The target is the cobalamin biosynthesis protein CbiX from Oceanospirillum, possibly a single domain of it.

Target sequence: MQQQKKVLVLLAHGSRDPRWQEPFHQLTQQITESQNNPVYLAFMELCSPSLEEVVAQVDSQQYQQLEIIPLFFSAGRHLRHDVPQQIEELARKYPQLSIHLQGPIGLHPKMTQTLTELIQDM

The site combines helical surfaces with neighboring loops, and the starting binder is a 71-residue minibinder that meets it mainly through two helices.

Starting binder: SEEERERRIAELREEIRVLEAQMDLIARLIQAEKERGKAGDLKGILARVIYIDLYNDRAEAKEELEEVEAQ

Computed backbone of the complex, before any changes:
């Protein structure tokens, strides 16, 4: 194929409680079924897999582009420091990957549109 | 300094207030999708995911507030 291989990585905070993990697995499954790029779920802490573990797996499968989609409402505590720092370190370790950090999904215009419609229906 | 401590306490209390308002809005989205029979749809699942994120952020802010107040 002539197209560059791309992977989507959904990034969540993590939880030790499997019940709190389940919506993230459900989301990953639905996104996977709705489009053609492979989708991975990674957690910042508290449960597996970590972001580093997912990036290592993506690298071993010879993908070239990695899009990180933070499952956060806003830029918050983690997107201002923890996540960019970790991504910088991963980019140095895996220089063959093009790693791009998306803005938090909660600030996406379609999320804003959904919230607006909900408020109108109240 | 005491001024710095007081400023940090005020910042954390405001952060918690904002997070709680955001959680209320997302909870309403979750409920609306459930009432439409769409709790299992992508939007409903995403809303639950975002709610969990806000819950964790609020918990971290509350923990820090307790630490600063104890000083």
């Amino acid at each position: 194929m002539q197209q560059q291989k791309k992977v989507l990585v959904l990034l969540a905070h993590g939880s030790r409680d499997p019940r709190w993990q389940e919506p993230f697995h459900q989301l990953t499954q639905q996104i996977t079924e709705s489009q053609n790029n492979p989708v991975y779920l990674a957690f910042m802490e508290l449960c597996s897999p970590s972001l580093e573990e997912v990036v290592a797996q993506v690298d071993s499968q010879q993908y070239q582009q990695l899009e990180i989609i933070p499952l956060f409402f806003s830029a918050g505590r983690h997107l201002r420091h923890d996540v960019p720092q970790q991504i910088e370190e991963l980019a140095r370790k895996y220089p063959q990957l093009s790693i791009h950090l998306q803005g938090p999904i909660g600030l996406h215009p379609k999320m804003t549109q959904t919230l607006t419609e909900l408020i109108q229906d109240m | 300094s005491e001024e710095e401590r007081e400023r940090r306490i005020a910042e954390l209390r405001e952060e918690i207030r904002v997070l709680e308002a955001q959680m209320d809005l997302i909870a309403r989205l979750i409920q609306a999708e459930k009432e439409r029979g769409k709790a299992g749809d992508l939007k409903g699942i995403l809303a639950r995911v975002i709610y969990i994120d806000l819950y964790n952020d609020r918990a971290e802010a509350k923990e820090e507030l307790e630490e600063v107040e104890a000083q």

On the target, the helices present residues such as Trp20, Pro23, Leu27 and Met111, while the loops contribute His13, Leu71, Phe72 and Phe73. All structures and effects on binding described here are computed, not measured. Each candidate is built on the best design so far, called the baseline, and compared with it. Swaps always refer to the binder.

## Candidate 1: positions 8 and 49

The pair p.Arg8Asp and p.Val49Trp is predicted to impair binding severely, and is dropped. In the baseline, Arg8 on the first helix lies near the like-charged target Arg77. Val49, on the second, nestles against target Pro23, Phe24, Leu27 and Leu71. The candidate cannot be placed reliably on the target. Tryptophan may be too bulky for valine's niche, though either swap could contribute.

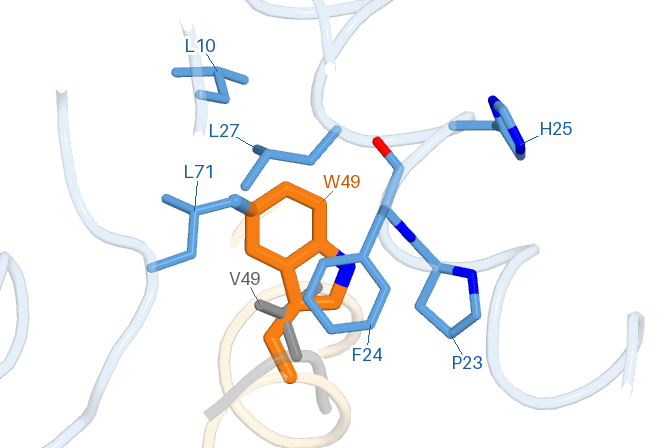
The p.Val49Trp swap, with the old side chain gray, the new one orange, and target residues including Pro23, Phe24, Leu27 and Leu71 blue. Throughout, dashed lines are the polar contacts of just the one model drawn; the text counts only contacts that most of the models share.

## Candidate 2: positions 42 and 53

With p.Leu42Trp and p.Asp53Asn, predicted binding is essentially unchanged, so the baseline stays. Leu42 only grazes target Leu27 and Gln30, whereas tryptophan rests on target Thr114. Asn53 keeps aspartate's hydrogen bond to the target's Phe73 backbone and adds one to the Leu71 backbone. Losses elsewhere, including Val49's contact with target Leu27, may offset these gains.

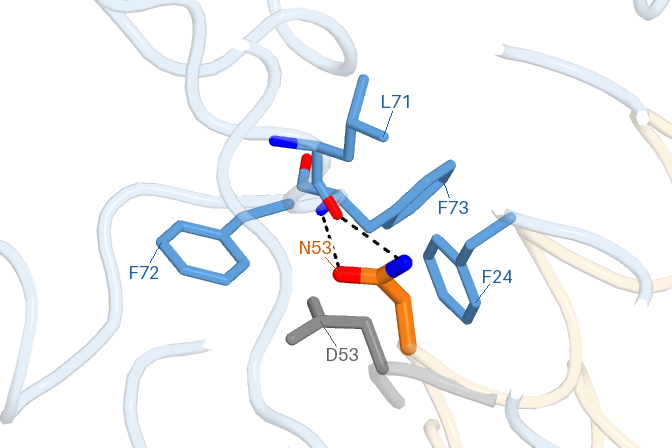
The p.Asp53Asn swap beside target Leu71, Phe72 and Phe73.

## Candidate 3: positions 49 and 60

Combining p.Val49Trp with p.Glu60Leu is heavily disfavored by the calculation, and neither is kept. Again no trustworthy binding arrangement emerges. Leucine cannot make Glu60's hydrogen bonds to target His13 and His78. Still, tryptophan is common to both candidates that lose their placement, which suggests crowding at position 49.

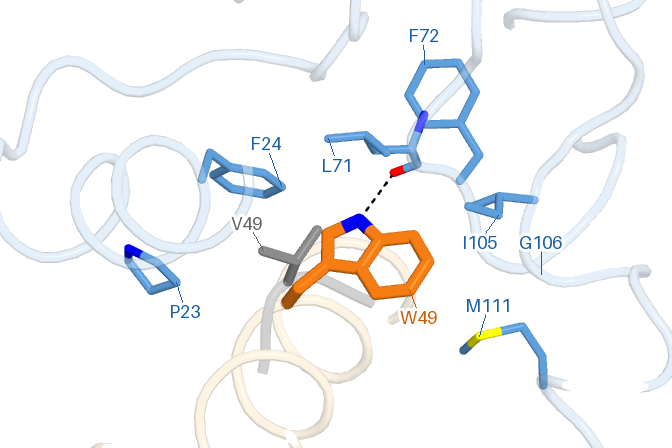
The p.Val49Trp swap among target Pro23, Phe24, Leu71 and Phe72.

## Candidate 4: positions 25 and 43

After p.Leu25Gln and p.Lys43Gln, the modelled interaction gets weaker, and the baseline stands. Gln25 gives up leucine's faint contact with target Ile119, while Gln43 settles more firmly than lysine against target Thr114. Val49 also loses target Leu27. Reduced hydrophobic contact is a plausible cost, but the swaps cannot be separated.

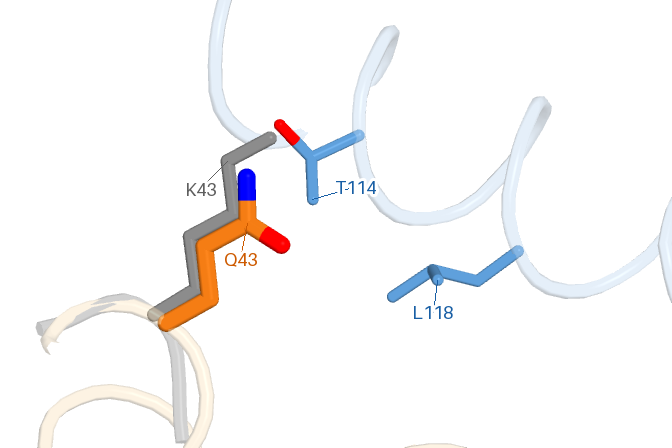
The p.Lys43Gln swap near target Thr114 and Leu118.

## Candidate 5: positions 41, 50 and 57

Together, p.Asp41Thr, p.Ile50Ala and p.Asp57Thr are predicted to improve binding, and all enter the baseline. Loop residue 41 loses its slight contact with target Gln30, and Thr57 now brushes target Ser74. Ala50 still meets target Phe73, as isoleucine did. Nearby, Leu46 gains target Leu27 and Asp53 gains packing against target Phe73, although Glu15's salt bridge to target Arg77 disappears. A smaller residue 50 might let the helix seat better, but no swap can be credited alone.

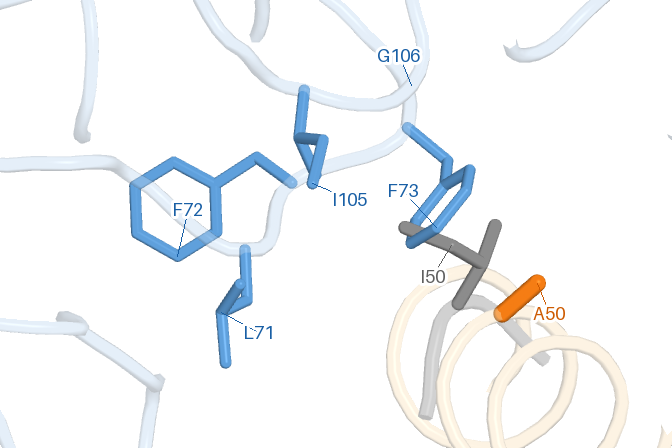
The p.Ile50Ala swap beside target Leu71, Phe72 and Phe73.

## Candidate 6: position 52

The single swap p.Ile52Leu is disfavored by the calculation and discarded. Both side chains lie against target Trp20, Pro23 and Phe24, so the contacts do not explain the difference. Isoleucine branches closer to the backbone, and that shape may fit this ring-lined surface better.

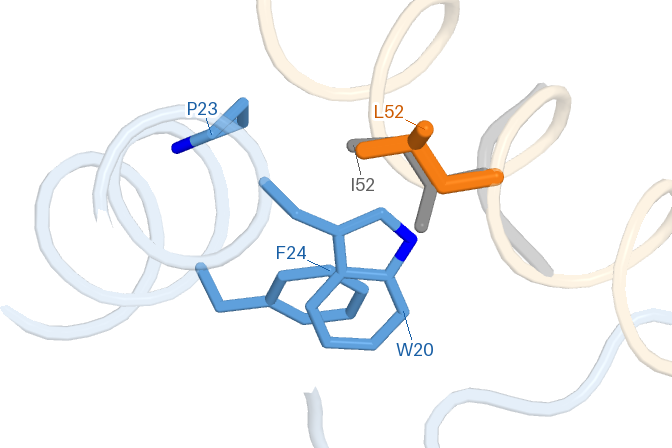
The p.Ile52Leu swap against target Trp20, Pro23 and Phe24.

## Candidate 7: positions 48, 55 and 56

Introducing p.Arg48Gln, p.Tyr55Phe and p.Asn56Asp leaves the modelled interaction about level, and none is adopted. Gln48 retains contact with target Pro23 but lacks arginine's hydrogen bond to target Gln26. Residues 55 and 56 still meet target Trp20 and His13, respectively. The lost bond and tyrosine's hydroxyl seem dispensable, unless new contacts elsewhere compensate.

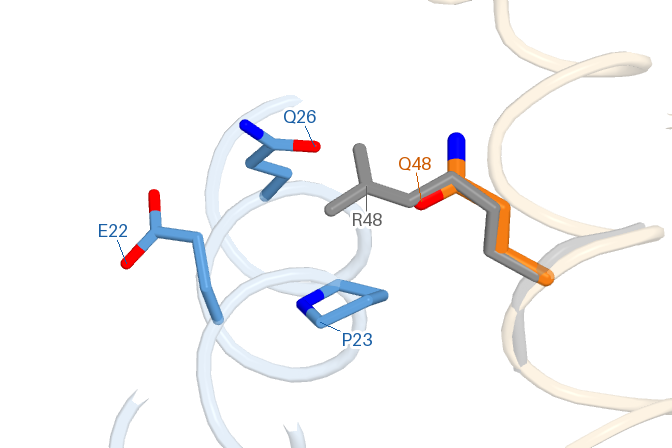
The p.Arg48Gln swap near target Pro23 and Gln26.

## Candidate 8: position 45

On its own, p.Ile45Arg is predicted to impair binding, so isoleucine stays. Arginine preserves the packing against target Gln26 and Leu27 and adds hydrogen bonds to target Gln26 and Gln30. Meanwhile, the binder's Arg48 loses its bond to that same Gln26. Exposed hydrogen bonds compete with water, and these may not repay the cost of putting a flexible, charged residue against leucine.

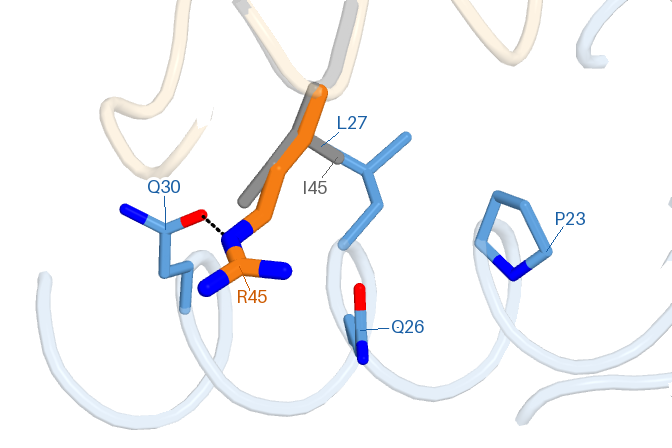
The p.Ile45Arg swap beside target Gln26, Leu27 and Gln30.

## Candidate 9: positions 46 and 55

The modelled interaction gets weaker with p.Leu46Val and p.Tyr55Glu, which are set aside. Leu46 spans target Leu27 and Met111, but the shorter valine reaches only Met111. Glu55 still touches target Trp20, replacing an aromatic partner with a charged one. Either change could reduce hydrophobic burial.

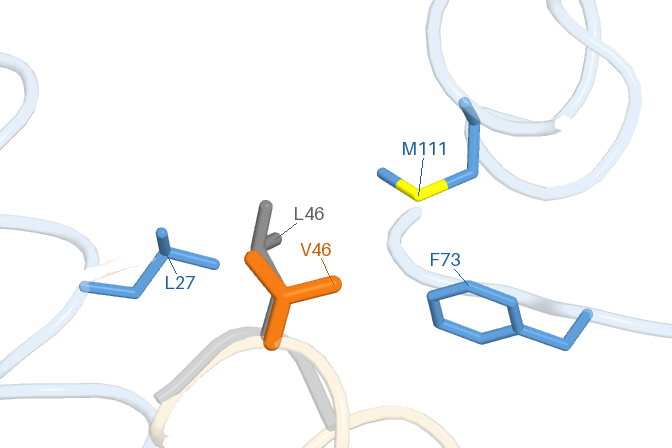
The p.Leu46Val swap near target Leu27 and Met111.

## Candidate 10: positions 48 and 61

The swaps p.Arg48Ile and p.Ala61Ile make little predicted difference, and the baseline holds. Ile48 keeps target Pro23 without bonding to target Gln26, and position 61 has no lasting contact before or after. As in candidate 7, packing at position 48 may matter more than its hydrogen bond.

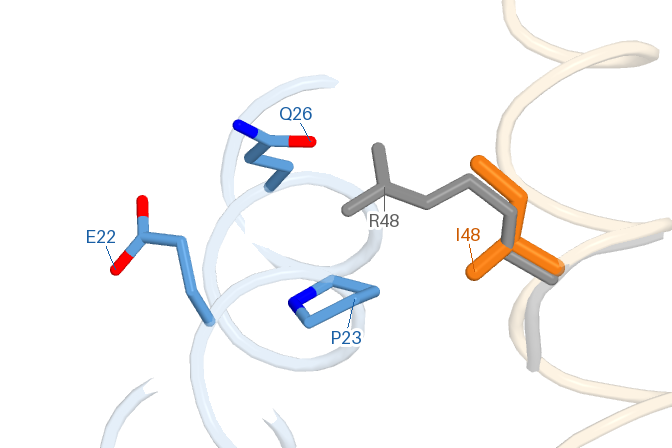
The p.Arg48Ile swap near target Pro23 and Gln26.

## Candidate 11: positions 8 and 64

The calculation is indifferent to p.Arg8Gly with p.Glu64Ser, so neither is carried forward. Position 8 makes no persistent contact in this baseline or in the candidate. Serine removes Glu64's salt bridge to target Arg77, suggesting that this charge pair contributes little.

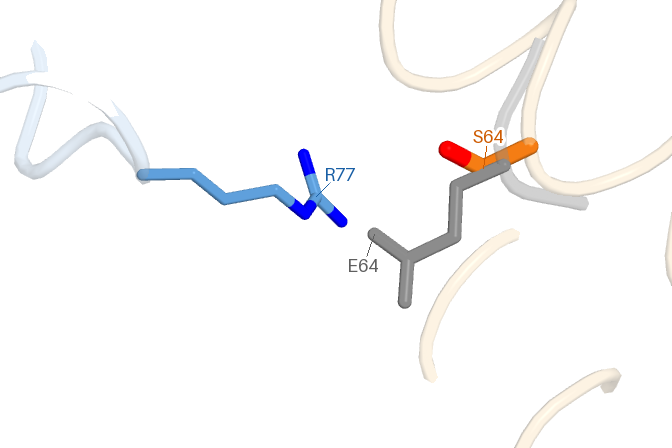
The p.Glu64Ser swap near target Arg77.

## Candidate 12: positions 53 and 56

Pairing p.Asp53Asn with p.Asn56Leu is favored by the calculation and updates the baseline. Asn53 again adds a hydrogen bond to the target's Leu71 backbone while retaining the one to Phe73. Unlike a charged aspartate, its amide can both donate and accept such bonds. Leu56 meets target His13 as asparagine did, but with a nonpolar surface. Since Asn53 also appeared in the neutral candidate 2, the gain may depend on Leu56 or on the surrounding changes.

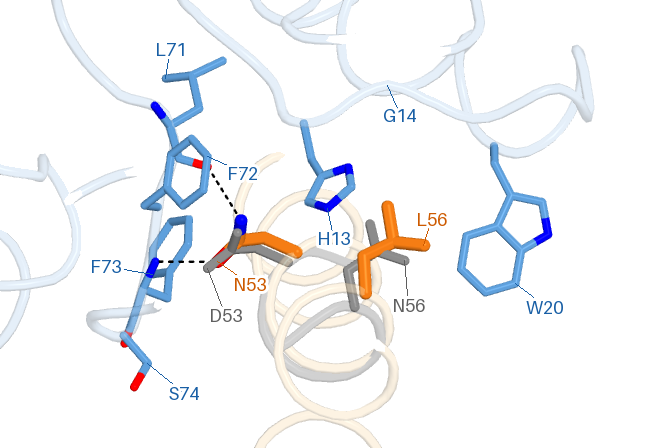
The p.Asp53Asn and p.Asn56Leu swaps near target His13, Trp20, Leu71 and Phe73.

## Candidate 13: positions 19 and 46

With p.Leu19Ala and p.Leu46Val, the modelled interaction gets much weaker, and both are rejected. Ala19 loses leucine's glancing contact with target Ser74. Val46 loses target Met111 and hardly reaches target Leu27, while Asn53's bond to the target's Phe73 backbone disappears. Both candidates containing Val46 fare worse, hinting that leucine's reach matters, though neither isolates it.

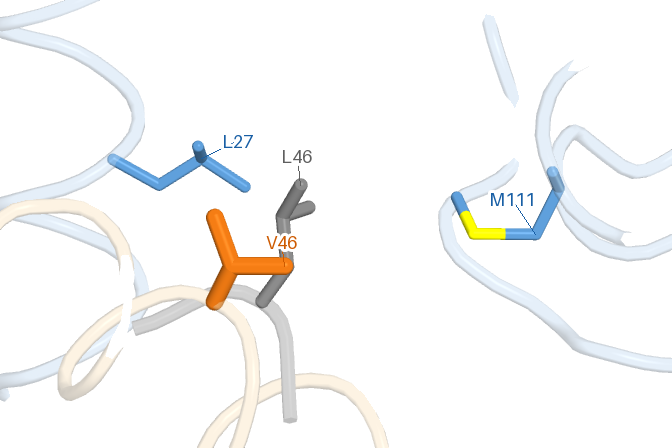
The p.Leu46Val swap beside target Leu27 and Met111.

## Candidate 14: position 60

By itself, p.Glu60Asp is predicted to improve binding and joins the baseline. Glu60, hydrogen-bonded in the starting design, by now only skims target His13, Arg77 and His78. Aspartate restores bonds to both histidines. The charge is the same, so the shorter side chain probably positions its carboxylate better.

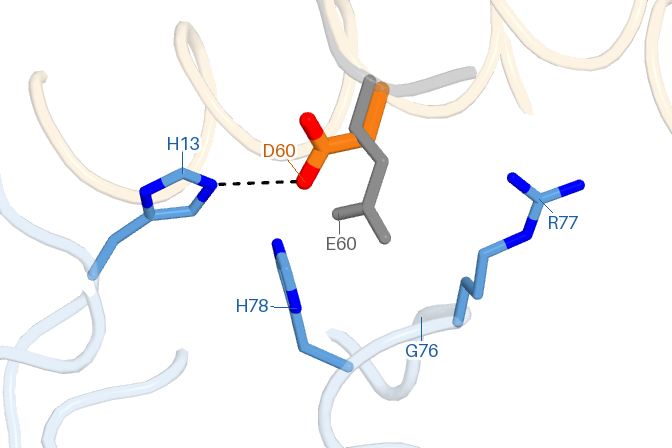
The p.Glu60Asp swap near target His13, Arg77 and His78.

## Candidate 15: position 53

The swap p.Asn53Phe is strongly disfavored by the calculation, and asparagine remains. Phenylalanine lies against target Phe72, Phe73 and Ser74 but cannot hydrogen-bond to the target's Leu71 and Phe73 backbone. Leu54 also loses target Phe73. Despite its aromatic neighbors, this position appears to need a small polar group that satisfies the loop's backbone.

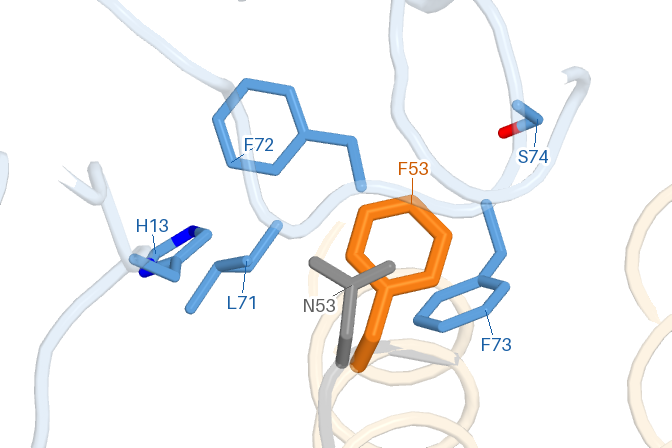
The p.Asn53Phe swap beside target Leu71, Phe72, Phe73 and Ser74.

## Candidate 16: positions 26 and 42

The modelled interaction gets stronger with p.Ile26Phe and p.Leu42Phe, and both are kept. On the first helix, Phe26 rests against target Leu115, which isoleucine scarcely reached. Phe42 retains leucine's contact with target Gln30 and adds target Leu27, although Leu46 loses that partner. The larger rings plausibly fill spare space, with their separate contributions unknown.

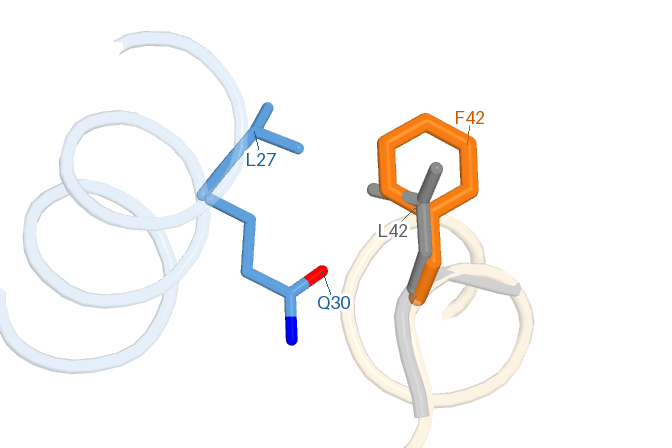
The p.Leu42Phe swap against target Leu27 and Gln30.

## The resulting design

Candidate 16 is the best overall, with a confidently modelled interface and far better predicted binding than the start. It carries p.Ile26Phe, p.Asp41Thr, p.Leu42Phe, p.Ile50Ala, p.Asp53Asn, p.Asn56Leu, p.Asp57Thr and p.Glu60Asp.

Final binder: SEEERERRIAELREEIRVLEAQMDLFARLIQAEKERGKAGTFKGILARVAYINLYLTRADAKEELEEVEAQ

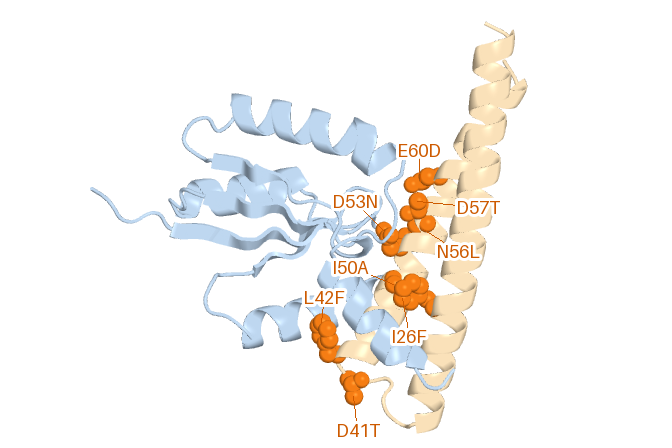
The whole final complex, with the target pale blue, the binder pale orange and side chains that differ from the start as orange spheres.

## What this target wants

The predictions favor a closely fitted hydrophobic face on the binder's second helix. Ile45, Val49 and Ile52 cover the target patch formed by Trp20, Pro23, Phe24 and Leu27, while Leu46 reaches target Met111 and Tyr55 meets target Trp20. Phenylalanines at binder positions 26 and 42, alanine at 50 and leucine at 56 belong to favored combinations, though none is tested alone.

The favored polar residues are short and precisely placed: Asn53 for the target's Leu71 and Phe73 backbone, and Asp60 for target His13 and His78. Binder positions 48 and 64 appear more forgiving.

The calculations argue against arginine at binder position 45, leucine at 52 and phenylalanine at 53. Less directly, they also discourage tryptophan at 49 and valine at 46.